The target is a monooxygenase from Nostocales.

Target sequence: MGLKLLQINFPFNGPWGNEMAQAYSELAHKLSETPGLLCKIWIENPNYGETGGIYLFEDTSSLDTFLTEHITRLKSFGIENISAKQFDVNEQLTQITGEKLNWGTFSS

Starting nanobody, numbered sequentially along the chain: QVQLQESGGGLVQAGGSLRLSCAASGRTSTLQLLGWFRQAPGKEREFVATILSFNGHTYYTDSVKGRFTISRDNAKNTVYLQMNSLKPDDTAVYYCAASSSMSWELDDENKYDYWGQGTQVTVSS

Here is the predicted structure of the unmutated complex.
């Protein structure tokens, strides 16, 4: 069973940086309890007015469950134009380029 | 670091209208949620409406949908609650509330960090 990646992006007008971290810390703690979620890389681009996340999941079932719930939550906040893409992780290549992040700890 | 001051409460006949104002001061740029709760005598405080700072999206409890409108004037750091078609059941102390944190539970009073003193709204039959 291979690692799965979910990429979510959407338009956003801030807050950014430290202000985003302060405003979203409670949600981040809730996200850390997500079944099957190994990591979320929070991404932001103030110049494009865009934010989102790169989510690493241990399996497809966990990703699909989360995605269904999370899209509903984002829409309920009035967030539009959500891009959600799923990918398989090429673990052999990622391990080679992931040594500085201890990538091997994500593999079962 | 944020102070909230409500105004606009009073006595109004059933079917009438009233507009509440909440002036925010202090570090208002960090606020993510601004909203209204209310507490009738002998009851728990309940959610009425909130507005999200980042996109202006609004939420209402079911009993006020279509009758109440929350809005915001960013230049004045003020949030409003326009209350139309008022009913005796709307009688309560109305509290302005704000949070510097985003939450999935927009109607949970425990997610709001800052509170005003409340303003009384009384709707007579």
């Amino acid at each position: 069973m291979g690692l799965k990646l979910l990429q979510i992006n959407f338009p956003f007008n801030g807050p950014w940086g430290n202000e985003m971290a302060q405003a979203y810390s409670e949600l981040a703690h809730k996200l850390s309890e997500t079944p099957g979620l190994l990591c979320k890389i929070w991404i932001e681009n103030p110049n494009y007015g865009e934010t989102g996340g790169i989510y690493l999941f241990e399996d497809t079932s966990s990703l699909d469950t989360f995605l269904t719930e999370h899209i509903t939550r984002l829409k309920s906040f009035g967030i539009e134009n959500i891009s959600a893409k799923q990918f398989d992780v090429n673990e052999q290549l990622t391990q080679i380029t992931g040594e500085k992040l201890n990538w091997g700890t994500f593999s079962s | 670091q944020v102070q909230l001051q409500e105004s606009g409460g009073g006595l109004v006949q059933a079917g009438g209208s009233l507009r509440l104002s909440c002036a925010a001061s202090g570090r208002t740029s960090t606020l993510q949620l601004l909203g209204w709760f209310r507490q009738a005598p002998g009851k728990e405080r309940e959610f009425v409406a909130t507005i999200l700072s980042f996109n202006g999206h609004t939420y209402y409890t079911d009993s006020v949908k279509g009758r109440f409108t929350i809005s915001r004037d960013n230049a004045k750091n003020t949030v409003y609650l326009q209350m139309n078609s008022l009913k005796p059941d709307d009688t309560a102390v109305y509290y302005c509330a704000a949070s510097s944190s985003m939450s999935w539970e927009l109607d949970d009073e425990n997610k709001y960090d800052y509170w005003g003193q409340g303003t009384q709204v009384t709707v007579s039959s």

All structures and binding effects described here are computed predictions, not measurements.

The binder bearing Q32S in CDR1 and L106F in CDR3 is predicted to fall far short of the baseline, which is the starting nanobody. Originally, Q32 rests against the target's A23 and L106 against its F77. The candidate cannot be placed reliably on the target, so the effects of shortening one side chain and enlarging the other remain unresolved.

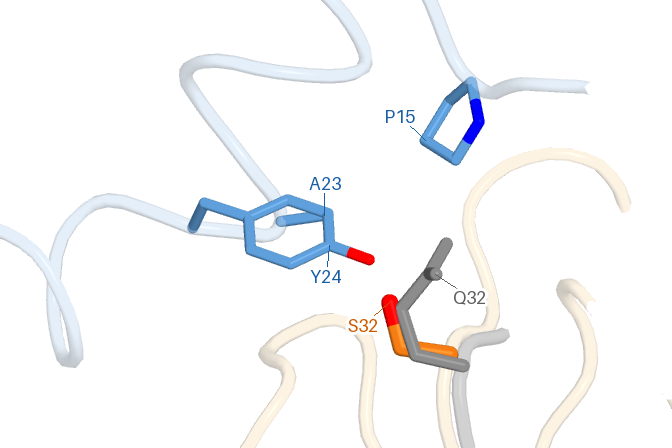
Q32S is shown near target P15, A23 and Y24, with the old side chain gray, the new one orange and target residues blue. The close-ups each come from a single predicted structure, whose polar contacts are dashed; the description keeps to bonds found in a majority of the models.

If we introduce S100I and S101G into CDR3, we expect looser binding. Both serines skim the target helix around Q22 and A23, and their replacements only graze A23. In CDR2, Y59 loses its hydrogen bonds to the backbone of target S76 and F77. Glycine may make CDR3 more flexible, but the local contacts do not explain that distant loss.

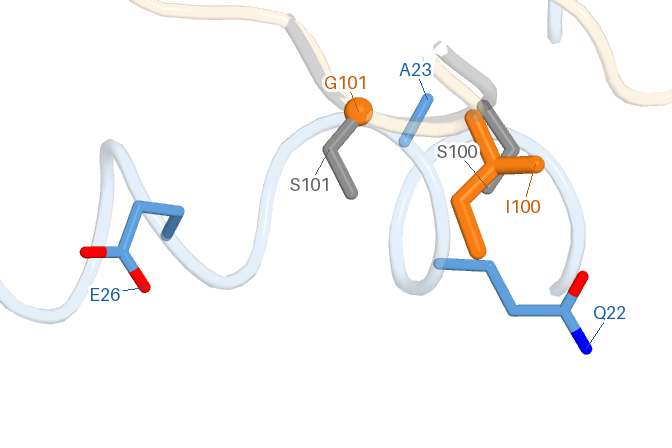
S101G and S100I are shown with target Q22, A23 and E26.

The sequence containing F54E in CDR2 and S101K in CDR3 is predicted to bind more tightly. F54 offers only nonpolar contact with target F12 and I79. Glutamate keeps the F12 contact and hydrogen-bonds to both the backbone and side chain of target N13, while its own backbone also bonds to N13. Where S101 only brushed the helix, lysine reaches the backbone of target Q22, bonds to S25 and lies against acidic E26. These gains appear to outweigh the loss of binder Y59's hold on F77 and binder K111's salt bridge to E26. Both mutations enter the baseline.

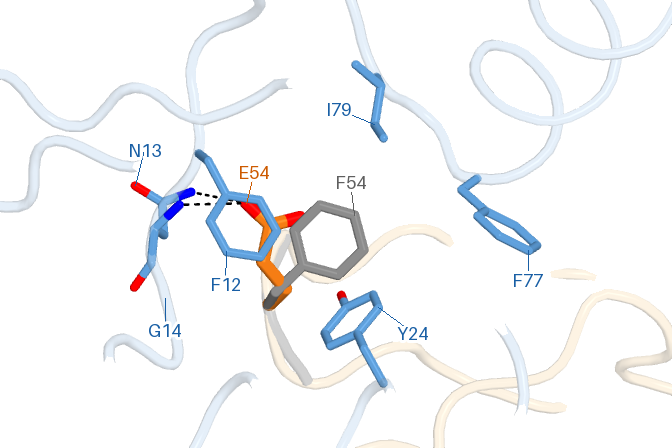
F54E is shown with target F12, N13, G14, Y24, F77 and I79.

The binder bearing L52G in CDR2 and K101N is predicted to underperform the baseline by a wide margin. Glycine removes a side chain that touches target F77, and asparagine lacks the reach that lysine uses to bond with Q22 and S25. Either change could matter, but the model yields no dependable complex to inspect.

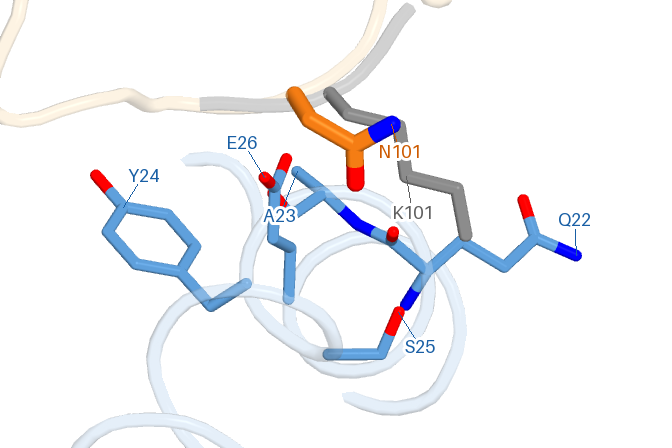
K101N is shown beside target residues Q22 through E26.

With Y59R in CDR2 and S103W in CDR3, we expect tighter binding. Y59 no longer has a stable partner in the baseline, whereas arginine, a long and flexible donor, hydrogen-bonds to the backbone and side chain of target S76. S103 only grazes target L27 and F77, while tryptophan lays its broad ring against E26. Binder W104 gives up a contact with target H70. Either mutation could supply the gain, and both are kept.

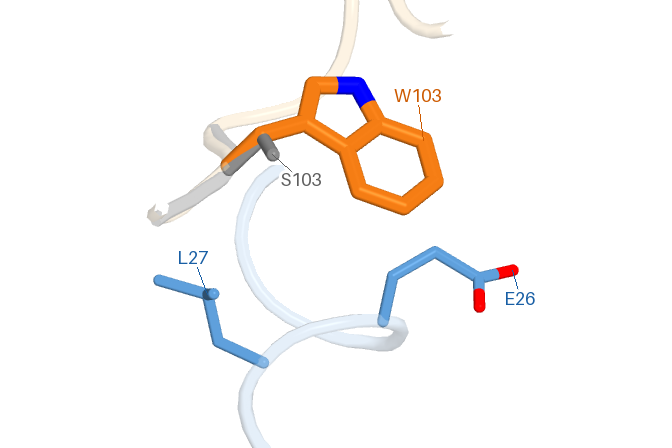
S103W is shown with target E26 and L27.

The sequence containing R59T and S100R is predicted to bind about as tightly as the baseline. Threonine loses the hydrogen bonds to target S76, and R100, like the serine before it, only skims A23. The S76 bonds may therefore be dispensable here, unless the added positive charge compensates in a way the contacts do not show. Neither mutation is adopted.

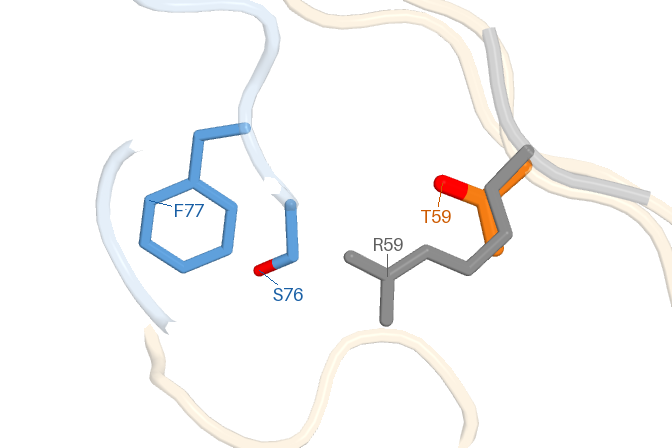
R59T is shown with target S76 and F77.

The binder bearing L52Y, S100V and W103L is predicted to underperform the baseline. Tyrosine still meets target F77 and valine stays peripheral, but leucine only brushes the E26 surface that tryptophan covered. Binder W104 and L106 both lose F77, perhaps because the bulkier tyrosine crowds that site, and the backbone of E54 loses its bond to target N13. A restored salt bridge from binder K111 to E26 and a contact between binder N55 and target G78 seem insufficient compensation.

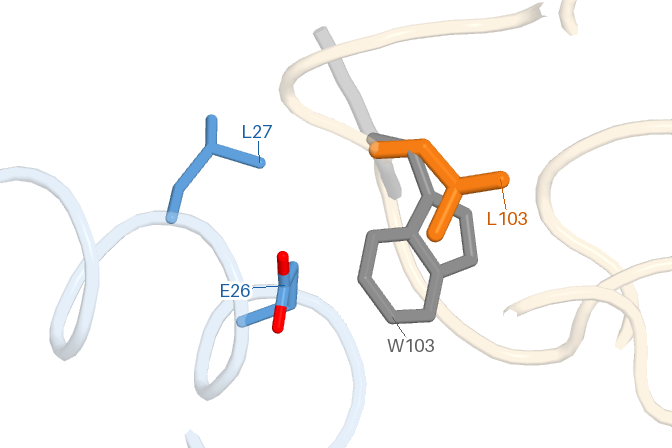
W103L is shown with target E26 and L27.

Introducing K101T and M102V into CDR3 gives much looser predicted binding. Threonine touches target E26 but loses lysine's hydrogen bonds to Q22 and S25, and binder R59 loses its bond to the S76 side chain. Valine preserves methionine's backbone hydrogen bond to target A23 and its contacts with Y24, L27 and F77. The clearest losses are thus polar, although a short, branched valine may also fill the hydrophobic site less well.

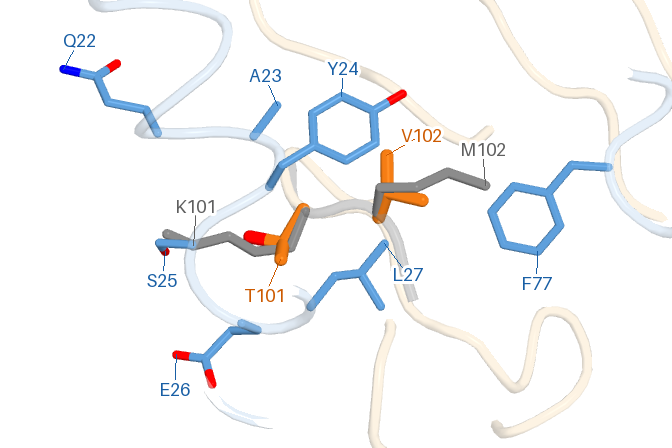
M102V and K101T are shown with target residues Q22 through L27 and F77.

The sequence containing N55H in CDR2 and W104E in CDR3 is predicted to bind far more loosely. W104 spans target L27, K30, L31, R73 and F77. Glutamate forms salt bridges with K30 and R73 but abandons both leucines, suggesting that charge pairing is a poor substitute for a large nonpolar surface here. Histidine touches target G78 without asparagine's hydrogen bonds to the F77 and G78 backbone, and neighboring binder E54 loses much of its grip on F12 and N13.

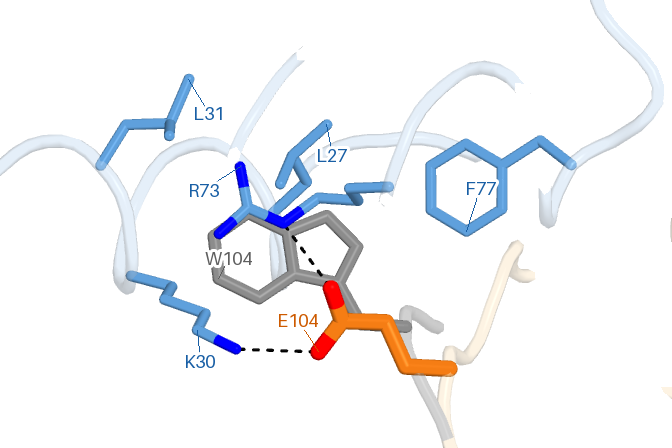
W104E is shown with target L27, K30, L31, R73 and F77.

The binder bearing H57F in CDR2 and W103S is predicted to trail the baseline. Phenylalanine retains contact with target F77 and G78, but its ring cannot make histidine's hydrogen bond to the S76 backbone. Serine again only grazes L27 and F77, giving up the contact with E26. Binder E105 gains a salt bridge to target K30, which apparently does not offset these losses.

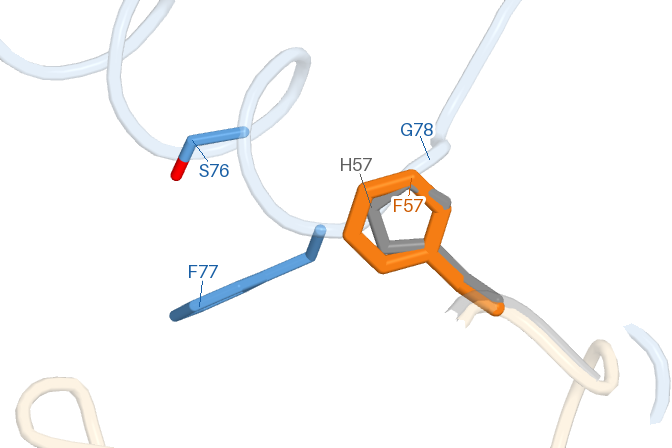
H57F is shown with target S76, F77 and G78.

If we introduce K101T, M102P and W103T together, we expect much looser binding. This CDR3 stretch normally runs along the target helix from Q22 to L27, and no trustworthy bound structure emerges for the candidate. Proline has no amide hydrogen and restricts the backbone, so it could disrupt the bond to A23, while the threonines lack the reach of lysine and tryptophan.

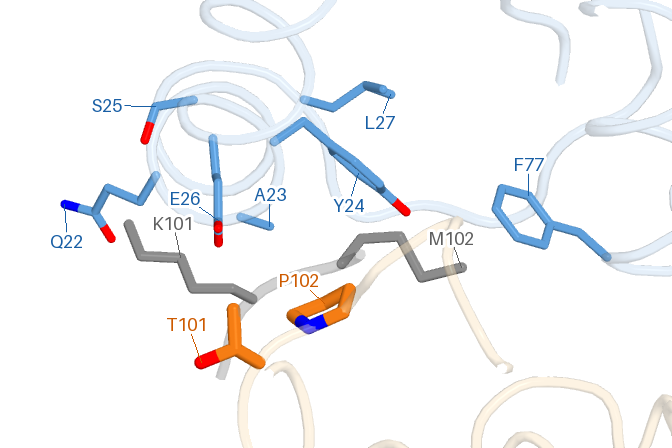
M102P and K101T are shown with target residues Q22 through L27 and F77.

The sequence containing E54F, R59Y and K101E is predicted to bind far more loosely. Phenylalanine returns to target F12 and I79 at the cost of the N13 hydrogen bonds, and tyrosine finds no lasting partner in place of S76. E101 loses the bonds to Q22 and S25 and brings a negative charge close to target E26, where repulsion is likely. Binder W104 also trades target K30 for H70.

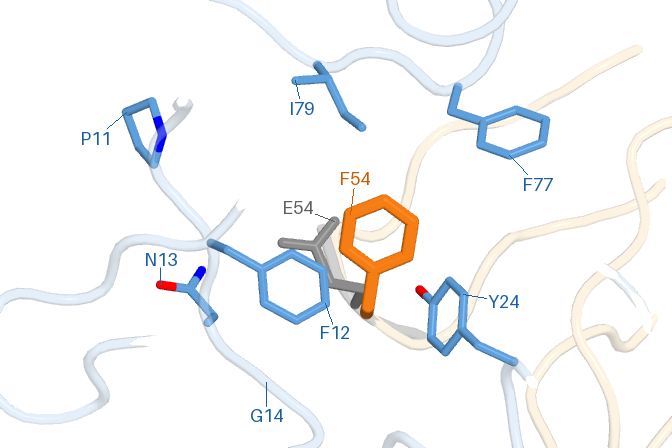
E54F is shown with target residues P11 through G14, Y24, F77 and I79.

The binder bearing L33I in CDR1, G56D in CDR2 and E109P in CDR3 is predicted to outperform the baseline. None of these positions makes a persistent target contact before or after mutation, and the only gain is that binder R59 now leans against target F77. The contacts do little to explain the result. Replacing glycine and introducing proline can each restrict loop motion, so an indirect effect on loop shape is plausible. All three mutations are carried forward.

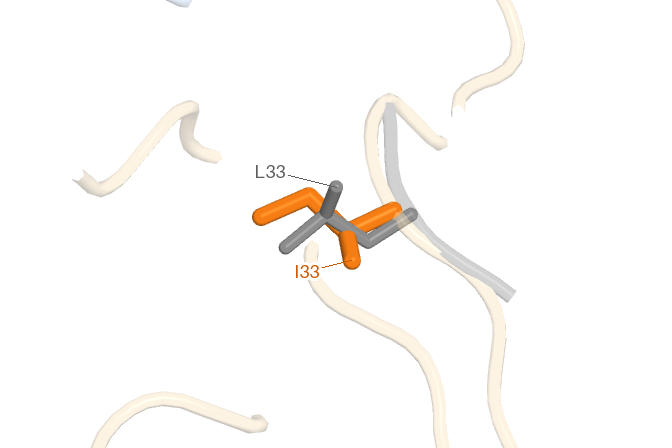
L33I is shown, with no target residue near enough to be drawn.

With E54T and R59Y, we expect looser binding. Threonine bonds to the backbone of target G14 but relinquishes F12 and the N13 network. Tyrosine engages well in this setting, touching target S76 and F77 and bonding to their backbone, though it loses arginine's bond to the S76 side chain. The contacts point more toward position 54, without isolating it.

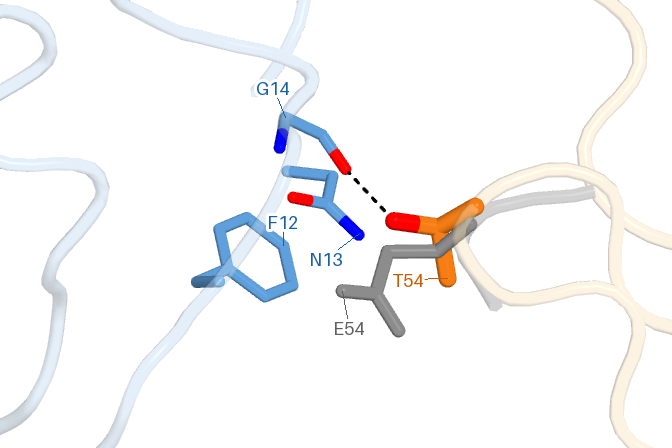
E54T is shown with target F12, N13 and G14.

The sequence containing E54Y, H57R and R59G, all in CDR2, is predicted to bind far more loosely. Arginine reproduces histidine's contacts with target S76, F77 and G78. Tyrosine keeps F12 but exchanges the N13 bonds for a bond to the F77 backbone, and glycine leaves position 59 disengaged. Binder Q32 also loses target P15 and W104 loses L31, suggesting that the disturbance spreads beyond CDR2.

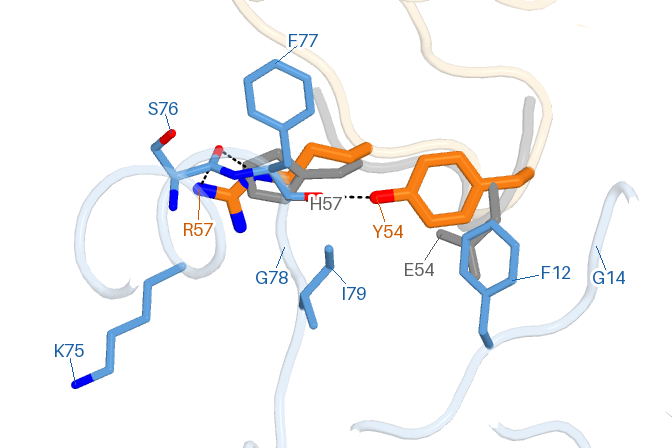
E54Y and H57R are shown with target F12, G14 and residues K75 through I79.

The binder bearing R59Y and M102V is predicted to underperform the baseline. Tyrosine again engages the backbone of target S76 and F77, and valine again keeps methionine's partners. However, binder W104 slips away from target K30 and L31 and touches H70 instead. The decline is smaller than when M102V accompanied K101T, which is consistent with an important role for K101, although the backgrounds differ.

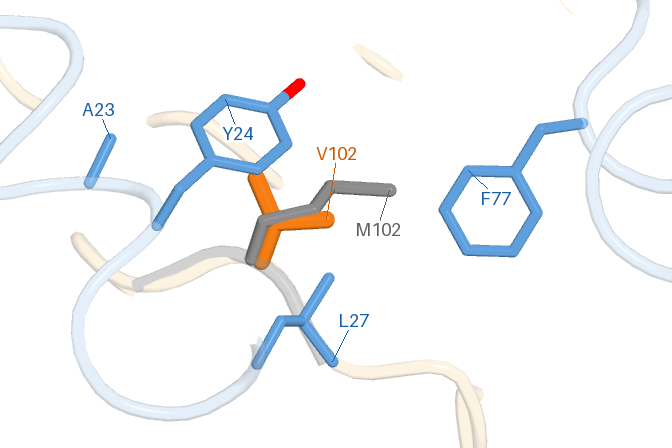
M102V is shown with target A23, Y24, L27 and F77.

Introducing E54I and W104M gives much looser predicted binding. Isoleucine has no polar side-chain group to bond with target N13 and only skims F12 and its surroundings. Methionine retains target L27, K30 and R73 but misses L31 and F77, suggesting that hydrophobicity without tryptophan's breadth is insufficient. Binder Q32 also loses its contact with target P15.

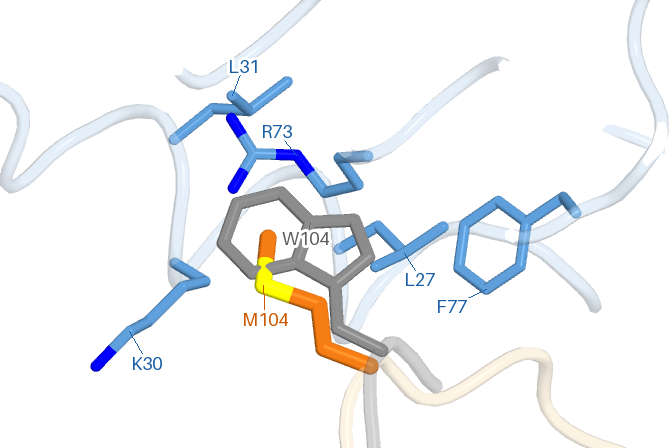
W104M is shown with target L27, K30, L31, R73 and F77.

The sequence containing N55Y and S100A is predicted to bind far more loosely. Alanine skims target A23 just as serine does. Tyrosine gives up asparagine's bond to the F77 backbone, reaching instead to the backbone of target P11 and resting against I79. Adjacent binder E54 loses its bonds to the N13 side chain. As with N55H, a ring at position 55 may unsettle its neighbor.

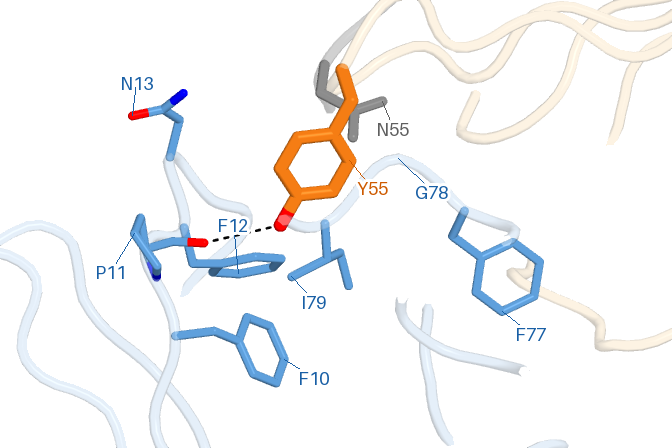
N55Y is shown with target residues F10 through N13 and F77 through I79.

The best design overall carries L33I, F54E, G56D, Y59R, S101K, S103W and E109P. Its interface is modelled with confidence, and its predicted binding is far stronger than that of the starting nanobody.

Final sequence: QVQLQESGGGLVQAGGSLRLSCAASGRTSTLQILGWFRQAPGKEREFVATILSENDHTRYTDSVKGRFTISRDNAKNTVYLQMNSLKPDDTAVYYCAASSKMWWELDDPNKYDYWGQGTQVTVSS

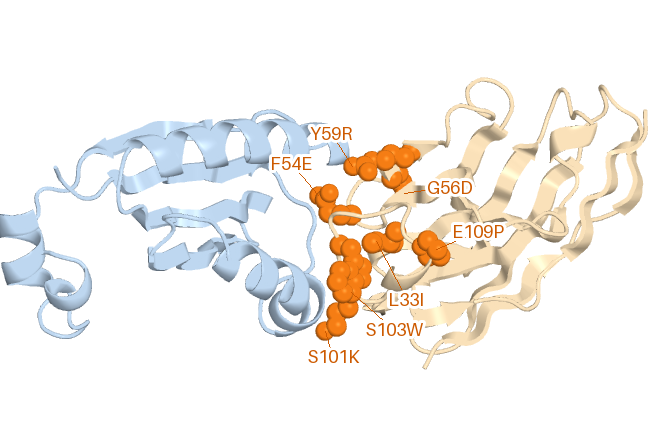
The final complex is shown with the target pale blue, the binder pale orange and side chains that differ from the start as orange spheres.

Against this target, the predictions favor a hydrophobic center bordered by well-placed hydrogen bonds, although the mutations came in groups and individual roles remain inferences. Binder L52, M102, W104 and L106 gather around target F77, with flexible methionine also reaching Y24 and L27, and broad tryptophan covering L27, K30, L31 and R73. Along the helix from Q22 to E26, the favored residues are a long, positive lysine at binder position 101 and a large aromatic at 103. In CDR2, the predictions favor glutamate at 54 to engage target N13, and compact asparagine at 55 and histidine at 57 to bond with the backbone around S76 and F77. Arginine suits position 59 but appears less essential, and position 100 makes little direct contact. The combination of I33, D56 and P109 is also favored, despite making no lasting contact itself.

The predictions argue against a short or acidic side chain at 101, valine or proline at 102, smaller residues at 103 or 104, rings at 55, and replacements at 54 that surrender the N13 hydrogen bonds.